Side-chain swaps in a minibinder against bacterial phosphoglycerate kinase

The target, a bacterial sequence annotated as phosphoglycerate kinase: MKLWLLRHAPVVLAPGLCYGASDVPADSSLTRKAAKAFAPLLSEGTPVWVSGLLRAQQLAGALQAERPDLRAARIDLRLNEMDFGQWELHAWASIPRSAFDDWIADFAHHRFGGAESTQQLLYRVAAALADLRPATSSEVVWVTHAGVIRAVRHVVESGSPHIREASEWPKEAPEPGGWTSVDL

The starting binder, 93 residues long: MPNWIKESLEEIETTNDKKVLADYFDRDAKFLKNNRKYLEEMKKNPDFRKLLEMWEKGEIEEVPDEEIEALKEVLKIELKFYKEFLNDKVFDQ

Structure prediction before any mutation:
Amino acid sequence: MKLWLLRHAPVVLAPGLCYGASDVPADSSLTRKAAKAFAPLLSEGTPVWVSGLLRAQQLAGALQAERPDLRAARIDLRLNEMDFGQWELHAWASIPRSAFDDWIADFAHHRFGGAESTQQLLYRVAAALADLRPATSSEVVWVTHAGVIRAVRHVVESGSPHIREASEWPKEAPEPGGWTSVDL
Amino acid sequence: MPNWIKESLEEIETTNDKKVLADYFDRDAKFLKNNRKYLEEMKKNPDFRKLLEMWEKGEIEEVPDEEIEALKEVLKIELKFYKEFLNDKVFDQ
């Protein structure tokens, strides 16, 4: 099974803000551009799953407008970006060193900003991966976020949803409005 | 970029206060202990190995005056690793 991993287009927000669980919109023009670029790659009727966040749903909607053969995207909240808790909508530049130190000291289990740990993100992404049906589809699209794409890469590349330390966290994700794929 | 990274680099460059430099080293040693790949890379530096041994013994505030510049160089390298980690893996959401 091929899993396409689409990242939402750039958000309409001041640069450098933290916005994981915050329901900020993406740029509508760049969203349409991303959908037009991706749409030709899909087989007819390919299933689409989308995060509950508006910026991802905008891309799924633009994709369906380009490809009317696609059914309504399945909304799956397990595809939402990491919740950065108290740091949501703060500038990354303003977050104190101690917040990052505390996260890196216990990268798996520390809840950056008090809401969600890296391990919790990995478990919900792994559960979503386990719900995929390879026998009924050769391709699936997830319209999601950079953190979820890194979580998928970790699970597929390591063979485990578990993480021990920050050095194991994947570096690469596609640019906003871009995509990658993994073979399951 | 976090404001504290730039401010830390400037302070490390300009101070000779051993307590200030030791406090930076304590925070960076804790970062490296939880990032074994980066720790092993830093251990290739003989100045780092000496300073780490002092830190493990609780002696890092007692670093000799002639070792202050080596301590500053090690702190700048460790802070660069932290900066790269944040830019490459955290801020790109």

The site centred on a helical stretch of the target, where hydrophobic W92, F100, W103 and I104 lay beside charged R97 and D101. It extended to target R7, R150 and the loops around Y19 and K171. All structures and changes in binding described here were computer predictions, with nothing measured. Every swap was made in the binder.

The first mutant was W4R+N35G+L86H. Binder W4 had rested against target P96, R97 and F100, L86 had also met F100, and N35 had only grazed the site. The mutant ranked far worse than the start and could not be placed reliably. Polar replacements around F100 were a plausible cause, although no swap was tested alone.

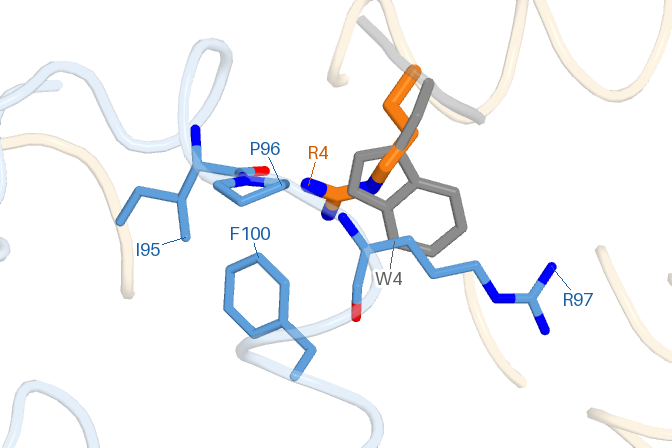
W4R laid onto the earlier pose near target I95, P96, R97 and F100, with the old side chain gray, the new one orange and target residues blue. The close-ups each come from a single predicted structure, whose polar contacts are dashed; a bond that most other predictions lack is treated as absent in the text.

N34R replaced a helix 2 asparagine that lay against target A105. The predicted effect was negative. Arginine still reached A105, but binder K89 lost its hydrogen bond to the backbone of target S167, suggesting that the larger residue disturbed the fit.

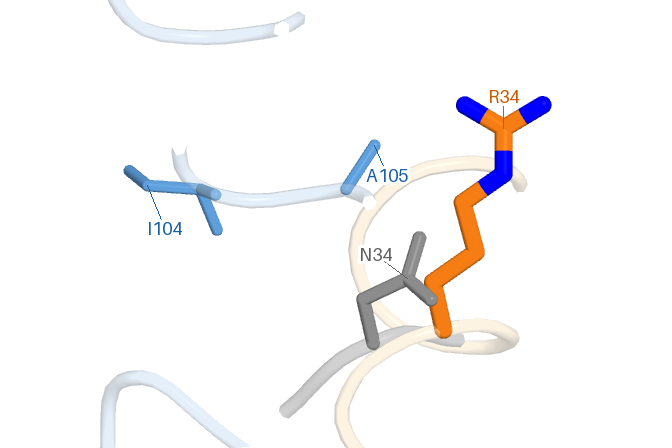
N34R beside target I104 and A105.

R27N, also in helix 2, removed a positive charge close to target R97. The ranking hardly moved, and the start remained the running best. Asparagine only brushed R97, so any relief from repulsion may have been offset by its short reach.

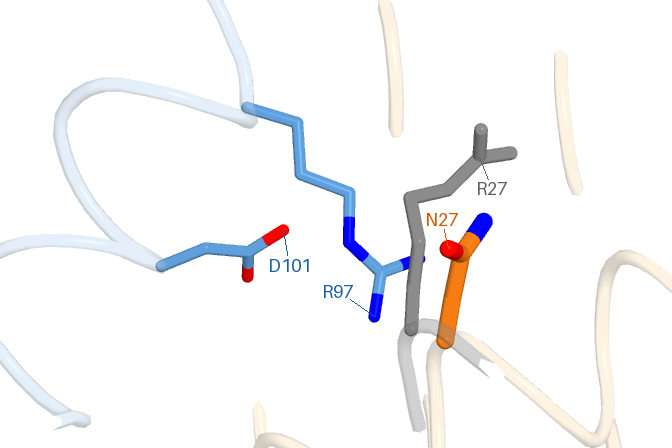
R27N beside target R97 and D101.

R27K put lysine in place of that same arginine facing target R97. It ranked better and became the running best. Lysine packed against R97, and binder N3 gained a hydrogen bond to the backbone of target A93. Since the charge was unchanged, fit was the likelier explanation.

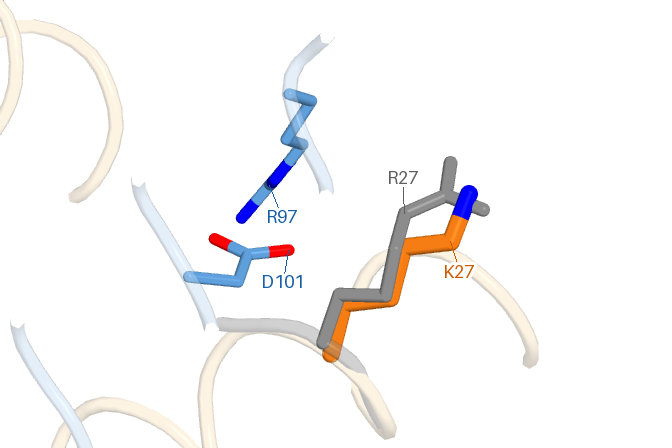
R27K beside target R97 and D101.

N3W+K89Q+F91D altered both ends of the binder. N3 had bonded to target A93, K89 to the backbone around target W169, and F91 had covered target W92 and F100. The predicted effect was strongly negative. W3 kept just a backbone bond, Q89 moved to target W103, and D91 bonded through its backbone to target R7. Lost aromatic packing probably contributed.

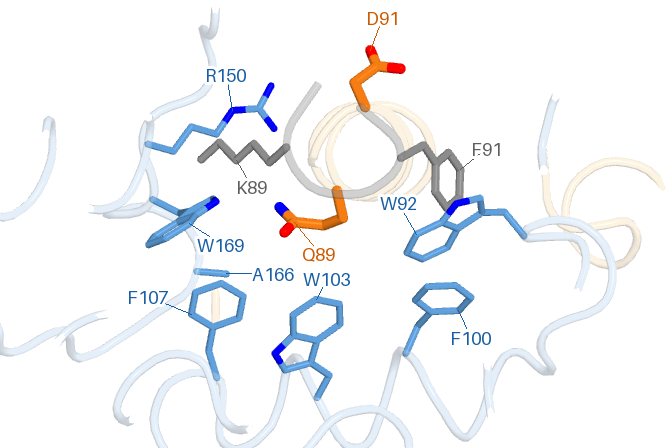
K89Q and F91D among target W92, F100, W103 and W169.

In R36S+F85I+D88E, the original residues had formed a salt bridge with target E165, packed against target I104, F107 and A166, and leaned on target K171, respectively. This mutant ranked worse. S36 made hydrogen bonds to E165, I85 reached only A166, and E88 no longer packed against K171. Thinner packing may have been responsible.

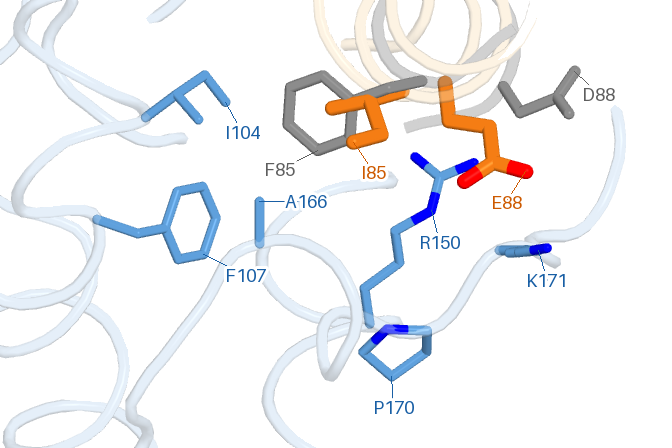
F85I and D88E near target I104, F107, A166 and K171.

M1W+R36A+Y82E changed the loosely engaged first residue, the partner of target E165, and a helix 5 tyrosine that lay across target R97, F100 and I104 while hydrogen bonding to D101. It ranked far worse. E82 paired with R97, but the ring's contacts were gone, as was the salt bridge at position 36. The new ion pair apparently could not compensate.

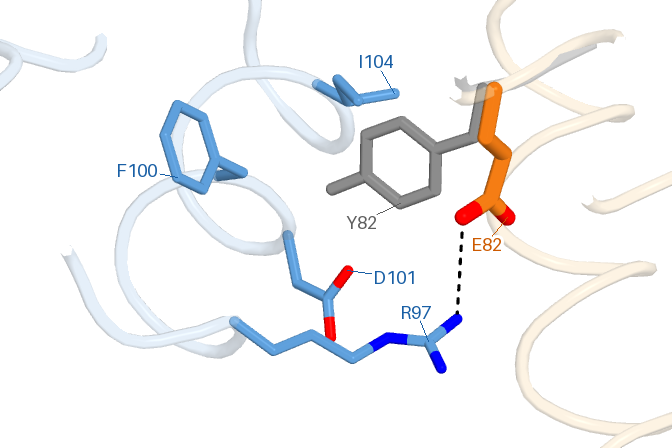
Y82E among target R97, F100, D101 and I104.

D28N neutralized a helix 2 aspartate that had formed a salt bridge with target R97. The predicted effect was positive, and the swap was carried forward. N28 held R97 through a hydrogen bond instead. An amide costs less to withdraw from water than a carboxylate, which may explain the gain.

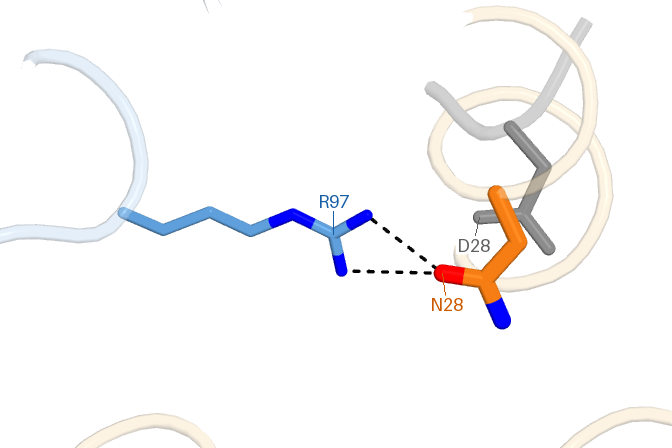
D28N beside target R97.

N87E+K89T+F91M reworked helix 5. N87 had no stable partner, K89 had bonded to the backbone of target A166 and W169, and F91 had touched target W92 and F100. The mutant ranked better and became the running best. T89 lay against target K171 and M91 against W92, while E87 stayed free. Binder E84 gained a salt bridge to K171, and binder N35 and V90 reached target S167 and F107, respectively. The benefit may have come from this resettling, but no single swap could be credited.

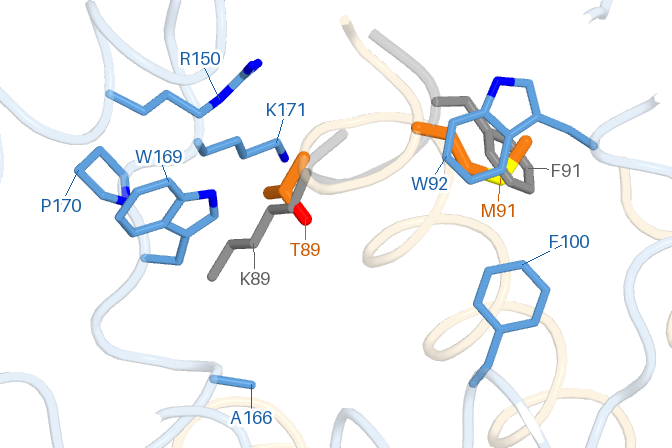
K89T and F91M near target W92, F100, W169 and K171.

K27E+V90L+M91V replaced side chains resting on target R97, on W103 and F107, and on W92, respectively. Its predicted effect was negative. L90 added contact with target I104, but E27 sat near the like charge of target D101, and binder E84 lost its salt bridge. These costs may have outweighed the extra packing.

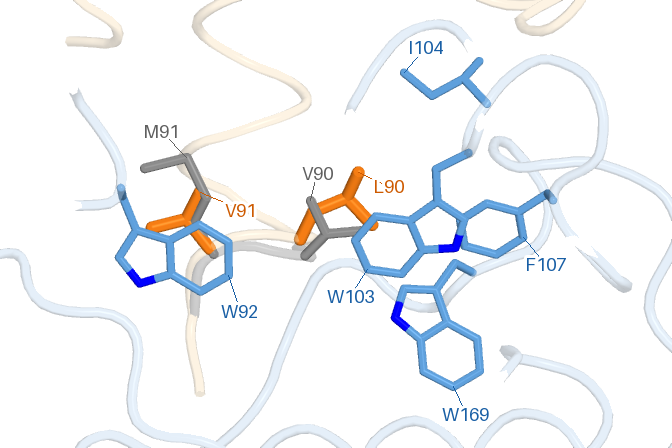
V90L and M91V among target W92, W103, I104 and F107.

In N3D+N16D+D88E, binder N3 had bonded to target A93, N16 had no steady contact, and D88 had engaged target R150 and K171. The ranking was essentially unchanged, and the swaps were not kept. D3 retained the backbone pairing with A93 and E88 reproduced the aspartate's contacts, which probably explained the tolerance.

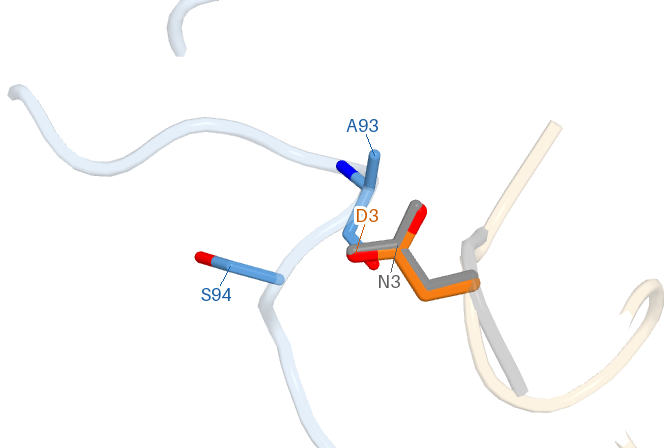
N3D beside target A93 and S94.

K27R restored arginine where lysine had packed against target R97. The predicted effect was neutral, so lysine stayed. This time arginine also packed against R97 and formed a salt bridge with target D101. Lysine's earlier advantage thus seemed to depend on its surroundings, which now included binder N28.

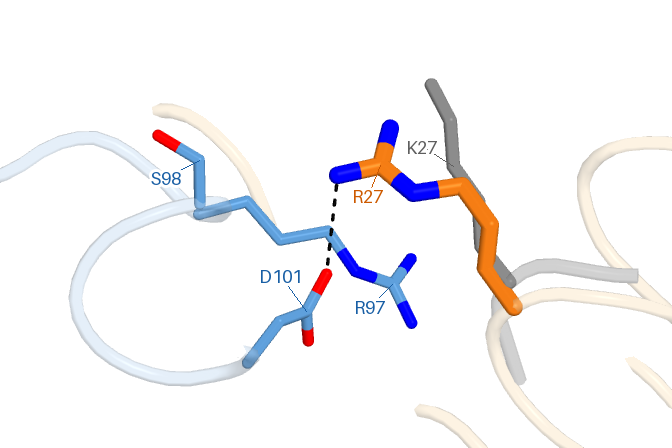
K27R near target R97, S98 and D101.

W4Y+M91E+Q93R changed the tryptophan on target P96, R97 and F100, the methionine on target W92, and the terminal glutamine bonded to the backbone of target L17, Y19 and G20. A large negative effect was predicted. Y4 kept only R97, while E91 and R93 scarcely met the target. Both ends of the binder appeared to have lost their grip.

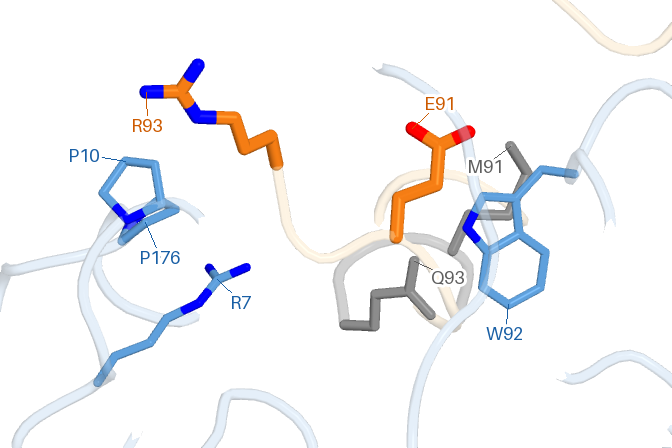
Q93R and M91E near target R7, P10, W92 and P176, with the old binder laid onto the new pose.

N28D+N34K+M91T replaced residues touching target R97, I104 and A105, and W92, respectively. It ranked far worse. D28 regained its salt bridge and T91 still met W92, but K34 lost I104, and binder V90 left target F107. The result agreed with the earlier single swaps at 28 and 34, although each share of the loss was unknown.

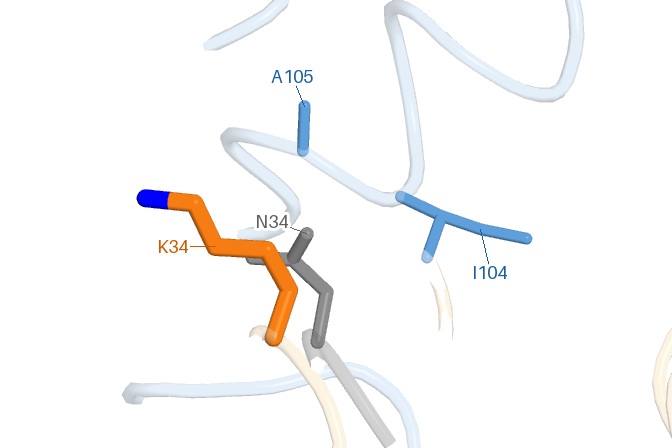
N34K beside target I104 and A105.

L86I+D88K+M91L altered the helix 5 contacts with target F100, K171 and W92. The predicted effect was negative. I86 and L91 kept their partners, while K88 traded the salt bridge to K171 for hydrogen bonds to the backbone of target A166 and W169. Charge reversal may have hurt, but so may the altered hydrophobic shapes.

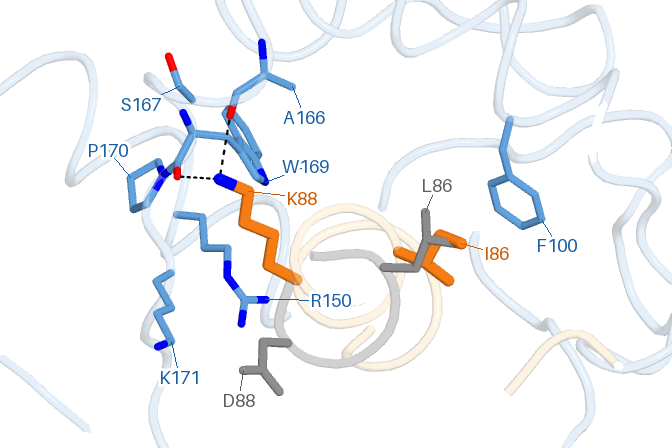
D88K and L86I near target F100, A166, W169 and K171.

R36L replaced a helix 3 arginine that lay against target E165 and bonded to it through the backbone. It ranked level with the running best and was not retained. Leucine still touched E165, and its backbone bonded to target S167, suggesting that this position did not need a charge.

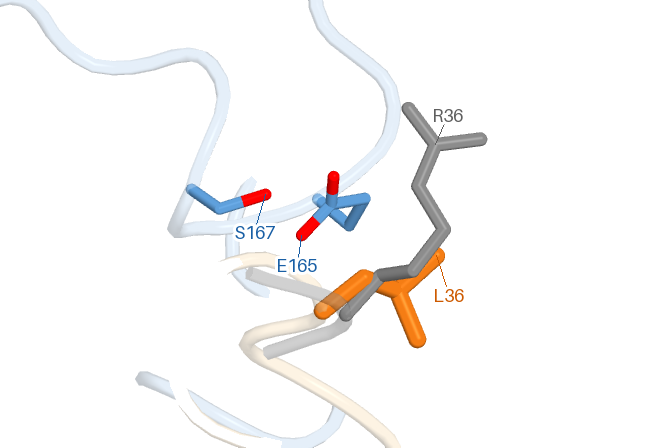
R36L beside target E165 and S167.

M91L changed only the methionine resting on target W92. The mutant ranked worse. Leucine still met W92, but binder E84 lost its salt bridge to target K171, V90 its packing on target F107, and Q93 its backbone bond to target R7. Flexible, unbranched methionine may have let the binder's tail settle more favorably.

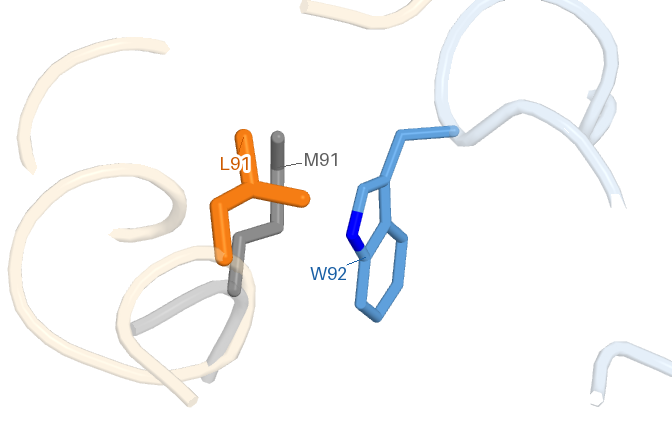
M91L beside target W92.

The best design overall therefore carried R27K+D28N+N87E+K89T+F91M. It ranked far better than the start, and its interface was predicted with confidence.

Its sequence: MPNWIKESLEEIETTNDKKVLADYFDKNAKFLKNNRKYLEEMKKNPDFRKLLEMWEKGEIEEVPDEEIEALKEVLKIELKFYKEFLEDTVMDQ

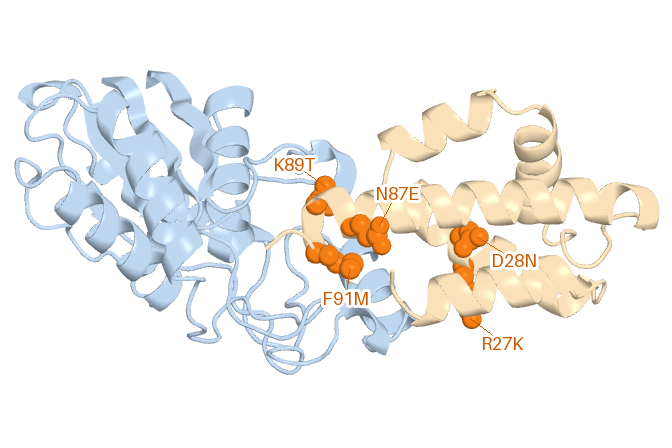
The final complex, with the target pale blue, the binder pale orange and side chains that differ from the start as orange spheres.

The predictions favored a binder that covered the target's hydrophobic patch with aromatic W4, F31, Y82 and F85 and nonpolar L86, V90 and M91. Around these, binder E84 and D88 paired with target K171, binder D92 paired with target R7 and R150, and the amide of binder Q93 bonded to the backbone around target Y19. Most of these assignments rested on modelled contacts or combined swaps. Single swaps supported asparagine over aspartate at 28, asparagine over arginine at 34, and methionine over leucine at 91. Position 27 accepted lysine or, in the later setting, arginine, and position 36 tolerated leucine. The predictions argued against long positive residues at 34 and branched ones at 91, and every mutant that put a charge in place of W4, Y82 or the hydrophobic residue at 91 ranked far worse.